The target is a ThiS family protein from Haloplanus.

Target sequence: MDLTVYGPLRSATGEKRVSVDPAEETVAGVIDAFVDAYPRAESHLVDDDGALRPSVRVTVDGERAALDDDCPADAEVALFPAMRGGNGA

Starting binder: SYAAVEVIEEMMRNIRDPEKVRRNIKRLSNLLKRLKREVRSAESLREVRQLLRMLYKIRLMRMSDEEKYRILEEMLRILERVLRRENQ

Co-folded model of the target and the binder:
Amino acid sequence: MDLTVYGPLRSATGEKRVSVDPAEETVAGVIDAFVDAYPRAESHLVDDDGALRPSVRVTVDGERAALDDDCPADAEVALFPAMRGGNGA
Amino acid sequence: SYAAVEVIEEMMRNIRDPEKVRRNIKRLSNLLKRLKREVRSAESLREVRQLLRMLYKIRLMRMSDEEKYRILEEMLRILERVLRRENQ
């Protein structure tokens, strides 16, 4: 399954597009496989309790998806970590 | 396998220790993936897939320790049923 990753996730993967092999074809299964393959990405996706950060967005075939949603192997999946929306300057 | 039972039980005993729970989620995920490949019946396959979905909810969804514990209890019942069926 191919993923497109954005923002700091690209630093963790070294690439814009990566492949993972999830055990279950759900959004949660994809995220689990991604974090297993790229442990340095974990903090960008989950909080200290291990829960998905509310600001993380996942799309499946261009539509926003929830953790329990199906994610077929041929889907186009994108992972967006938290957007830095605040003014840091 | 019985290793998966032991991991679930360890998670239940250590439910208030997030690091131990996270480590055991990884162990359990690998054990359930192996079991998924080994089960022979369609019903067992369906139940192992359900176990994996339940595990990933515990990993990624925000929920209380008490809710995680209850889910782990149900996972244990499902897993034991699968193991009995596959060992008959």

All structures and binding effects here are computed rather than measured, and could be mistaken.

Binder Lys36 and Arg49 both form salt bridges with target Glu24, and Lys36 hydrogen-bonds to the target's Ala23 backbone. What follows from Lys36→Ala with Arg49→Glu? Predicted engagement is far weaker, and no reliable pose emerges. Replacing positive charges with a methyl group and an acid probably disfavors Glu24, though the edits' effects cannot be separated.

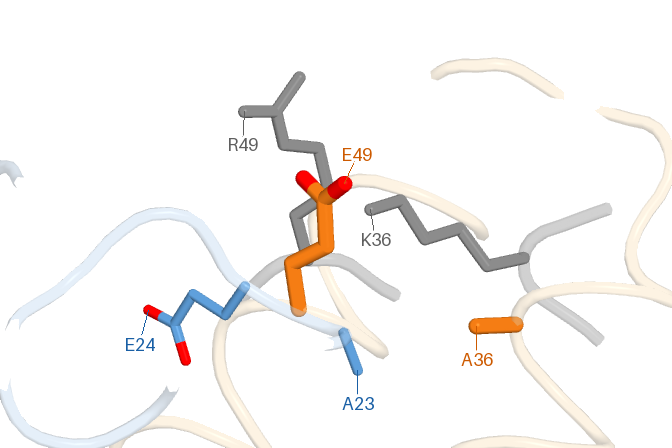
Lys36→Ala and Arg49→Glu near target Ala23 and Glu24, with old side chains gray, new ones orange and target residues blue. The close-ups each come from a single predicted structure, whose polar contacts are dashed; a bond that most other predictions lack is treated as absent in the text.

How does Lys36→His alone alter the interaction at target Ala23 and Glu24? The predicted interaction is diminished, and the binder's placement is uncertain. Histidine, shorter and mostly neutral, probably cannot replace lysine's bonds.

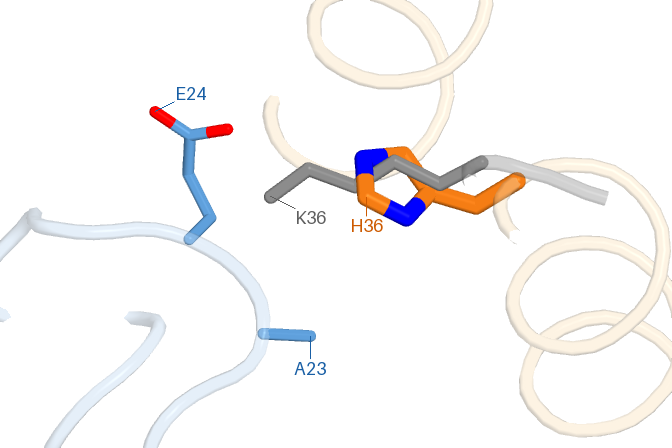
Lys36→His near target Ala23 and Glu24.

Binder Lys26 only grazes target Asp36. How would Lys26→Arg change engagement? Modelled engagement stays about the same. Arginine finds no lasting contact, and there was apparently little to lose. The starting design remains the baseline.

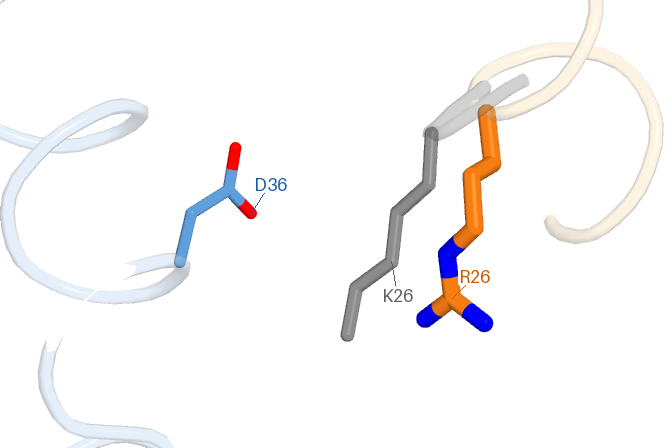
Lys26→Arg near target Asp36.

Binder Leu60, in the third helix, rests against target Ala28, Ile31 and Leu67 and shares a backbone hydrogen bond with target Leu52. What is the consequence of Leu60→Trp? Predicted engagement is far stronger, and this mutant becomes the baseline. Tryptophan keeps the backbone bond and packs against target Ile31, Asp32, Val35, Val46 and Leu52. Its broad ring probably fills this largely hydrophobic patch better, outweighing a lost salt bridge between binder Arg59 and target Asp32.

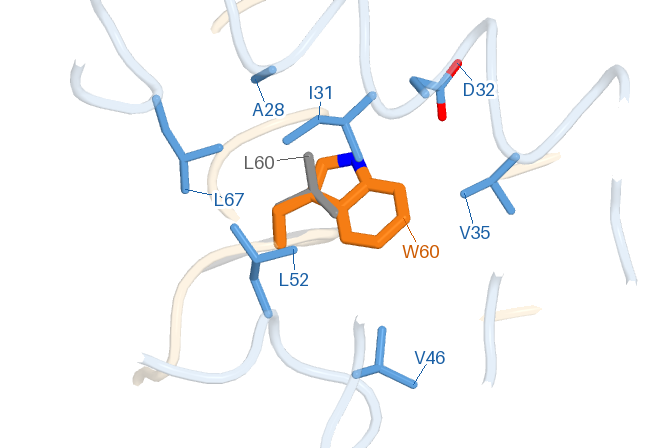
Leu60→Trp among target Ala28, Ile31, Asp32, Val35, Val46, Leu52 and Leu67.

Binder Arg22, in the second helix, brushes target Asp49 and Gly50. How does Arg22→Asp alter the interaction? The computed interaction is greatly diminished. Aspartate makes no stable contact, and polar bonds elsewhere reshuffle. So slight an original contact hardly explains the drop, but an acid may be repelled by this acidic surface.

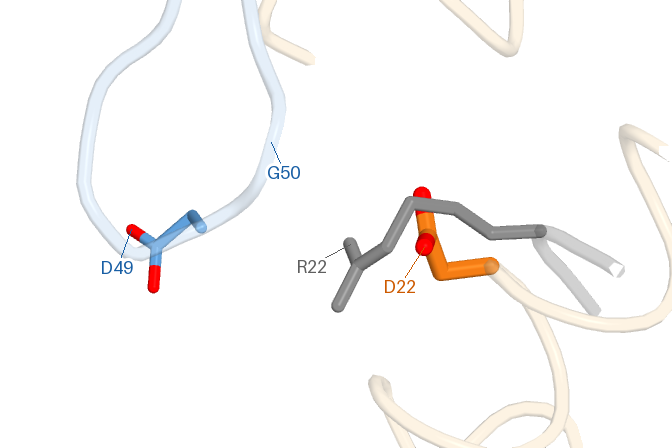
Arg22→Asp near target Asp49 and Gly50.

Binder Arg62, in a loop, pairs with target Asp47 and lies against target Ala51. How would Arg62→Glu change engagement? It is predicted to weaken engagement sharply. Glutamate sits close to Asp47, probably turning attraction into repulsion.

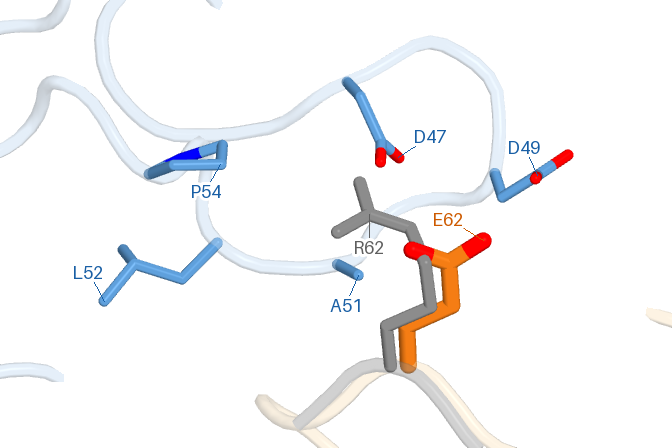
Arg62→Glu near target Asp47, Asp49 and Ala51.

Binder Val21 has no persistent target contact, while Tyr56 covers target Glu24, Ala28, Gly29 and Asp32. What follows from Val21→Leu with Tyr56→Phe? Engagement is probably stronger, and both edits enter the baseline. Leu21 stays clear of the target; Phe56 keeps tyrosine's contacts and adds target Ala23. Binder Trp60 gains a hydrogen bond to target Asp32, and binder Met61 meets target Leu67. Shedding the hydroxyl may suit this partly nonpolar surface, but neither edit can be credited alone.

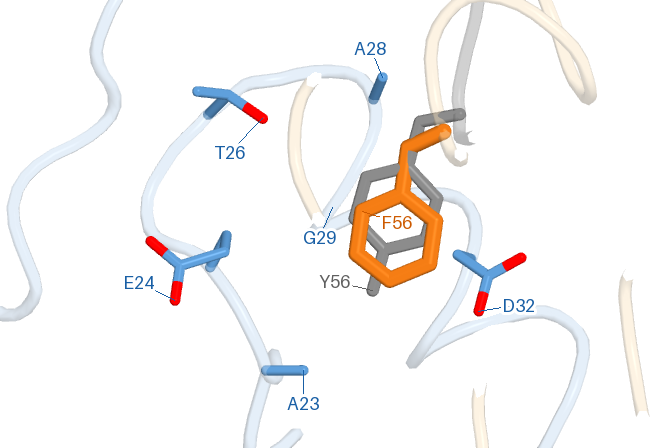
Tyr56→Phe near target Ala23, Glu24, Ala28, Gly29 and Asp32.

Binder Phe56 now spans target Ala23, Glu24, Ala28, Gly29 and Asp32. How does Phe56→Lys alter the interaction? The modelled interaction is much diminished. Lysine forms a salt bridge with Asp32 but abandons the other contacts, and binder Lys26 and Arg49 lose their bridges. Nonpolar cover over Ala28 and Gly29 seems worth more than the new charge pair.

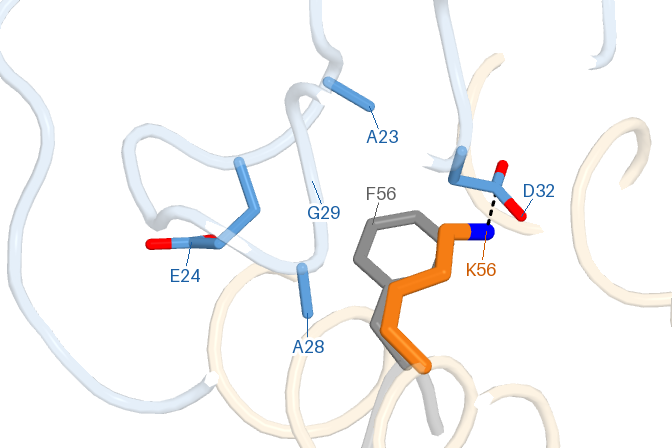
Phe56→Lys near target Ala28, Gly29 and Asp32.

In the baseline, binder Lys26 forms a salt bridge with target Asp36, and Met61 touches target Leu67. How would Lys26→Asn with Met61→Phe change engagement? They are expected to weaken it. Asn26 loses touch with the target, while Phe61 meets target Leu67 and Asp68. Either the lost bridge or the bulkier ring could be responsible.

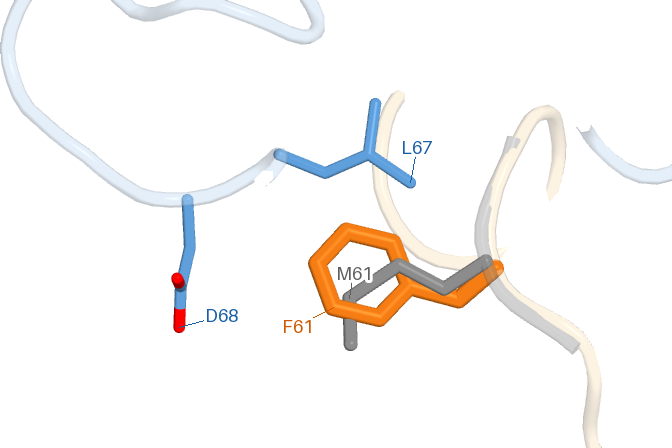
Met61→Phe near target Leu67 and Asp68.

Binder Arg49 lies along target Glu24 and pairs with its charge. What is the consequence of Arg49→Tyr? Engagement is probably weaker. Tyrosine only skims target Ala23 and Glu24, and binder Lys36 also loses its bridge to Glu24, suggesting that these charged contacts support one another.

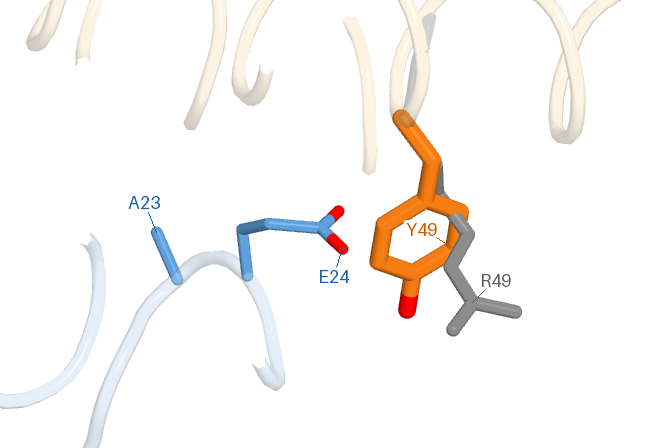
Arg49→Tyr near target Ala23 and Glu24.

Binder Arg53 packs against target Glu24 and Thr26, with salt bridges to target Glu24 and Asp70. How does Arg53→Tyr alter the interaction? The predicted interaction is greatly diminished. The binder shifts, and tyrosine settles against target Ala28 and Asp68. A neutral ring apparently cannot hold the acidic residues that help position this helix.

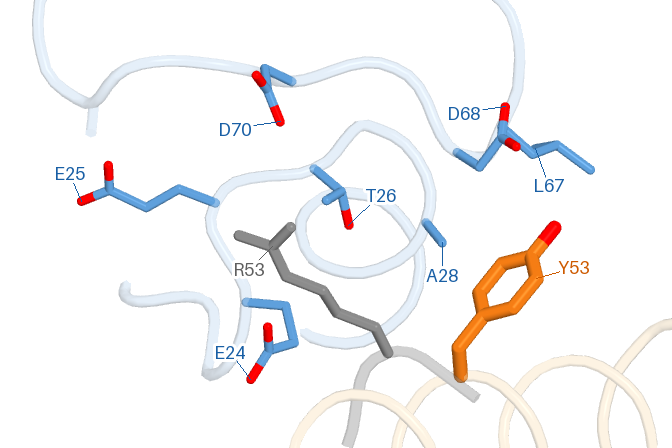
Arg53→Tyr near target Glu24, Thr26, Ala28, Asp68 and Asp70.

Binder Arg22 now forms a salt bridge with target Glu42. How would Arg22→Glu change engagement? It weakens computed engagement severely. The binder adopts a different pose, with no lasting contact from Glu22. As with aspartate, negative charge seems unwelcome here.

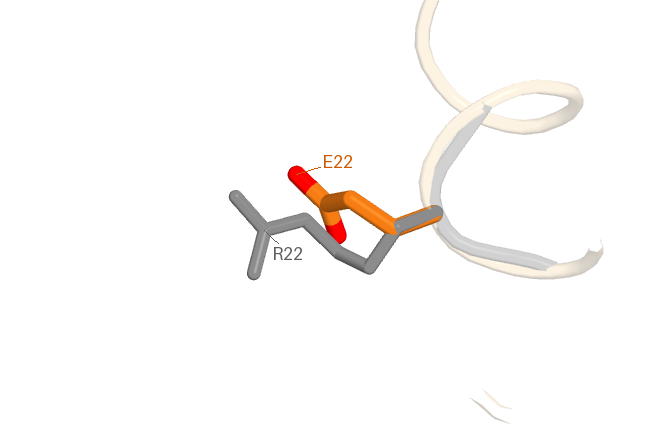
Arg22→Glu, with the old binder laid onto the new pose and no target residue close enough to draw.

Binder Arg59 also pairs with target Glu42, and hydrogen-bonds to the target's Gly50 backbone. What follows from Arg59→Tyr? Predicted engagement is far weaker. Tyrosine hydrogen-bonds to Glu42 but lacks the charge and the Gly50 bond, and other contacts rearrange. A hydroxyl appears a poor substitute for arginine's charged, branching tip.

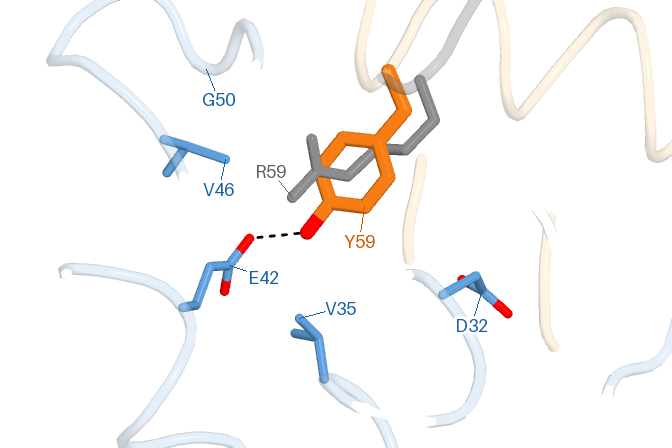
Arg59→Tyr near target Glu42 and Gly50.

Binder Arg22 pairs with target Glu42, while Arg62 pairs with target Asp47 and Asp49 and touches target Ala51. How do Arg22→His and Arg62→Tyr together alter the interaction? The modelled interaction is much diminished. His22 scarcely reaches Glu42; Tyr62 hydrogen-bonds to Asp47 and packs against target Asp47, Ala51 and Pro54. The added packing probably cannot repay the lost salt bridges, though each edit's share is unknown.

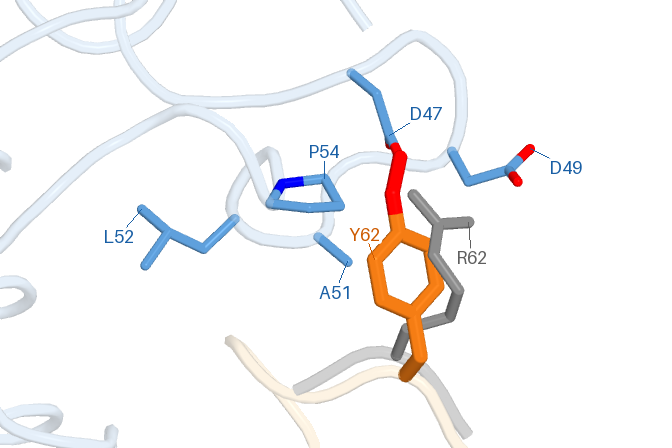
Arg62→Tyr near target Asp47, Asp49, Ala51 and Pro54.

Binder Lys36 still bonds to target Glu24 and the Ala23 backbone. How would Lys36→Ser change engagement? It is predicted to weaken engagement. Serine makes no stable contact, and binder Arg49 and Leu52 also let go of Glu24. As with histidine, lysine's reach and charge seem to be missed.

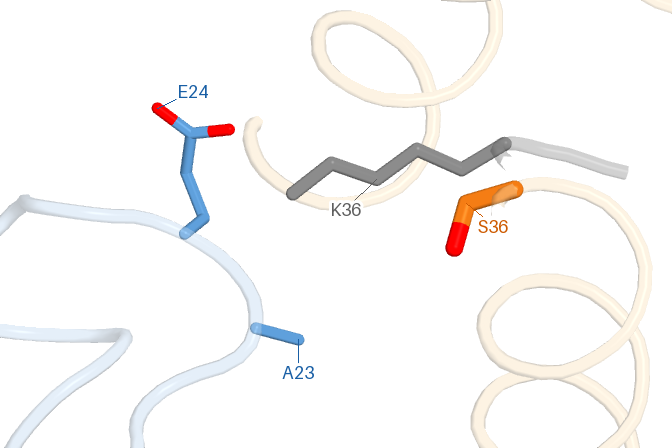
Lys36→Ser near target Ala23 and Glu24.

Binder Phe56 covers the surface around target Ala28 and Gly29, and Met61 touches target Leu67. What is the consequence of Phe56→Met with Met61→Trp? Computed engagement is far weaker, with no dependable pose from which to read a cause. Methionine may be too flexible or tryptophan too bulky.

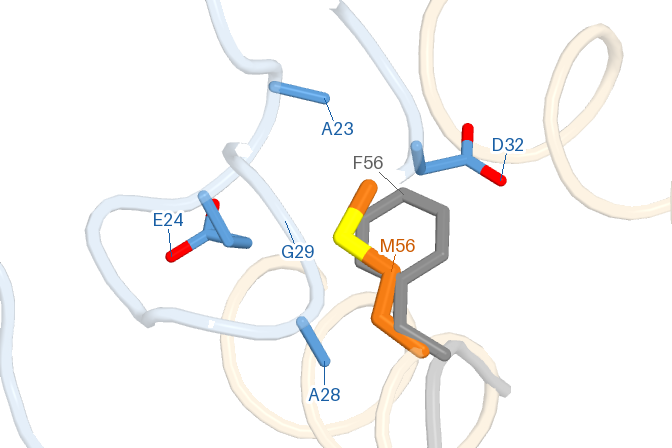
Phe56→Met near target Ala28, Gly29 and Asp32, with the mutant laid onto the earlier design's pose.

How does Phe56→Leu alone alter the interaction, given the ring's contacts with target Ala23, Glu24, Ala28, Gly29 and Asp32? The predicted interaction is enhanced, and this mutant becomes the baseline. Leucine touches only Ala28, Gly29 and Asp32, so the contacts do not themselves explain the gain. A compact, branched hydrophobic group may sit more comfortably against this target helix.

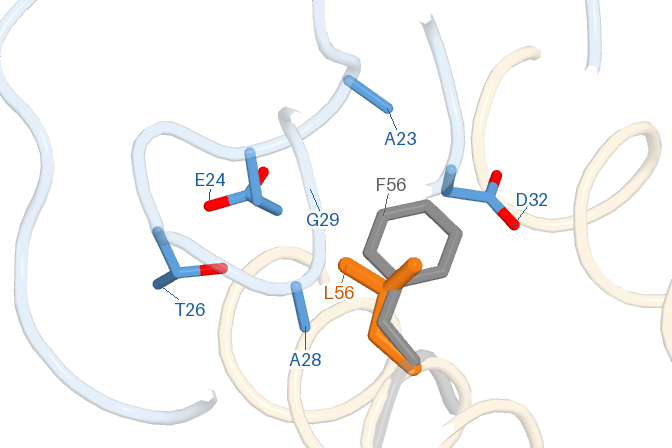
Phe56→Leu near target Ala23, Glu24, Ala28, Gly29 and Asp32.

Binder Arg22 and Lys26 form salt bridges with target Glu42 and Asp36, respectively. How would Arg22→Phe with Lys26→Arg change engagement? They are expected to weaken it greatly. Phe22 only grazes Glu42, and Arg26 holds no contact. The earlier neutral result for Lys26→Arg casts suspicion on Phe22, but Lys26 had no bridge to lose then.

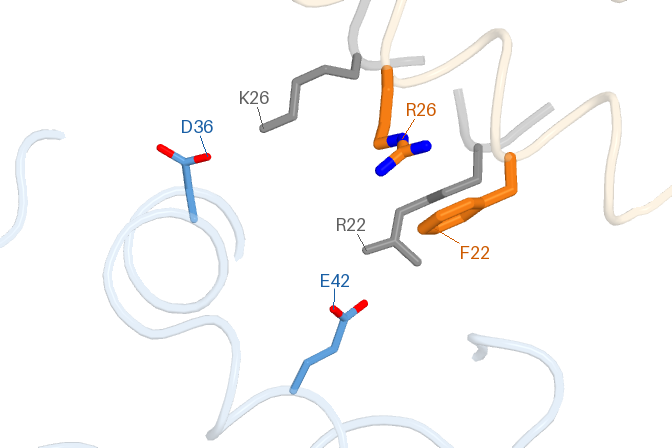
Arg22→Phe and Lys26→Arg near target Asp36 and Glu42.

Binder Lys33 rests on target Ala23, while Arg59 bonds to target Glu42 and Gly50. What follows from Lys33→Arg with Arg59→Gly? Predicted engagement is far weaker. Arg33 keeps Ala23 and gains a salt bridge to target Asp21, but Gly59 hardly meets Gly50, and binder Arg22 loses Glu42. Removing Arg59 is the likelier cause, given the tyrosine result and glycine's tendency to loosen helices, though this pair cannot prove it.

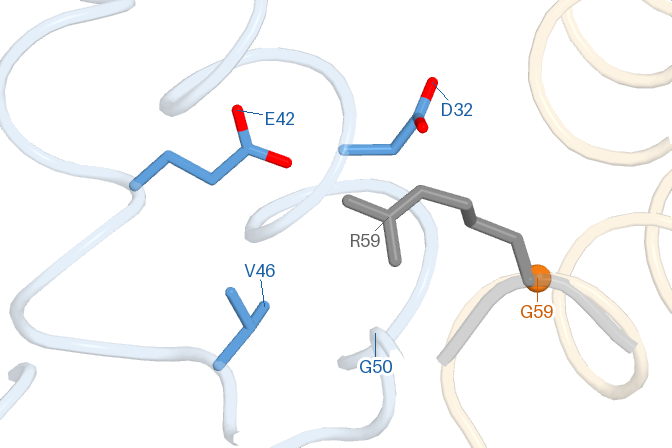
Arg59→Gly near target Glu42 and Gly50.

The best design carries Val21→Leu, Tyr56→Leu and Leu60→Trp. It is predicted to engage far better than the start, with a confidently modelled interface.

Final binder: SYAAVEVIEEMMRNIRDPEKLRRNIKRLSNLLKRLKREVRSAESLREVRQLLRMLLKIRWMRMSDEEKYRILEEMLRILERVLRRENQ

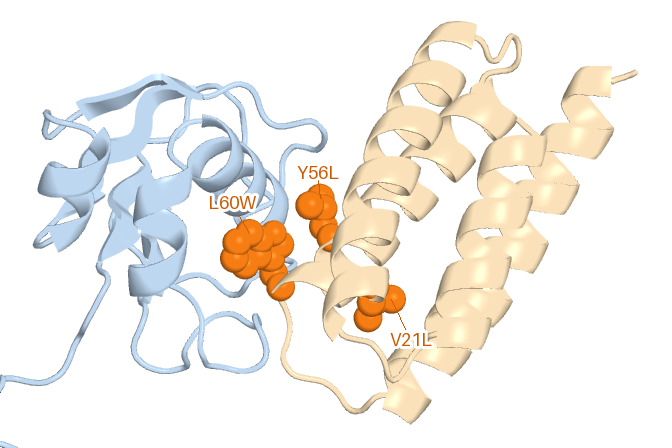
The final complex, with the target pale blue, the binder pale orange and side chains that differ from the start as orange spheres.

For this target, the predictions favor a hydrophobic center surrounded by positive charge. Binder position 60 does best with tryptophan, which covers target Ile31, Val35, Val46, Leu52 and Leu67 and hydrogen-bonds to target Asp32. Position 56 favors compact, nonpolar leucine over target Ala28 and Gly29. Met61 adds contact with target Leu67; larger rings there appear only in paired edits that fare worse.

Around this center, the predictions favor long, basic side chains: binder Lys36, Arg49 and Arg53 for target Glu24, Arg22 and Arg59 for target Glu42, Arg62 for target Asp47 and Asp49, and, less certainly, Lys26 for target Asp36. They argue against acids facing this acidic rim, against trading its salt bridges for rings or short side chains, and against lysine at position 56.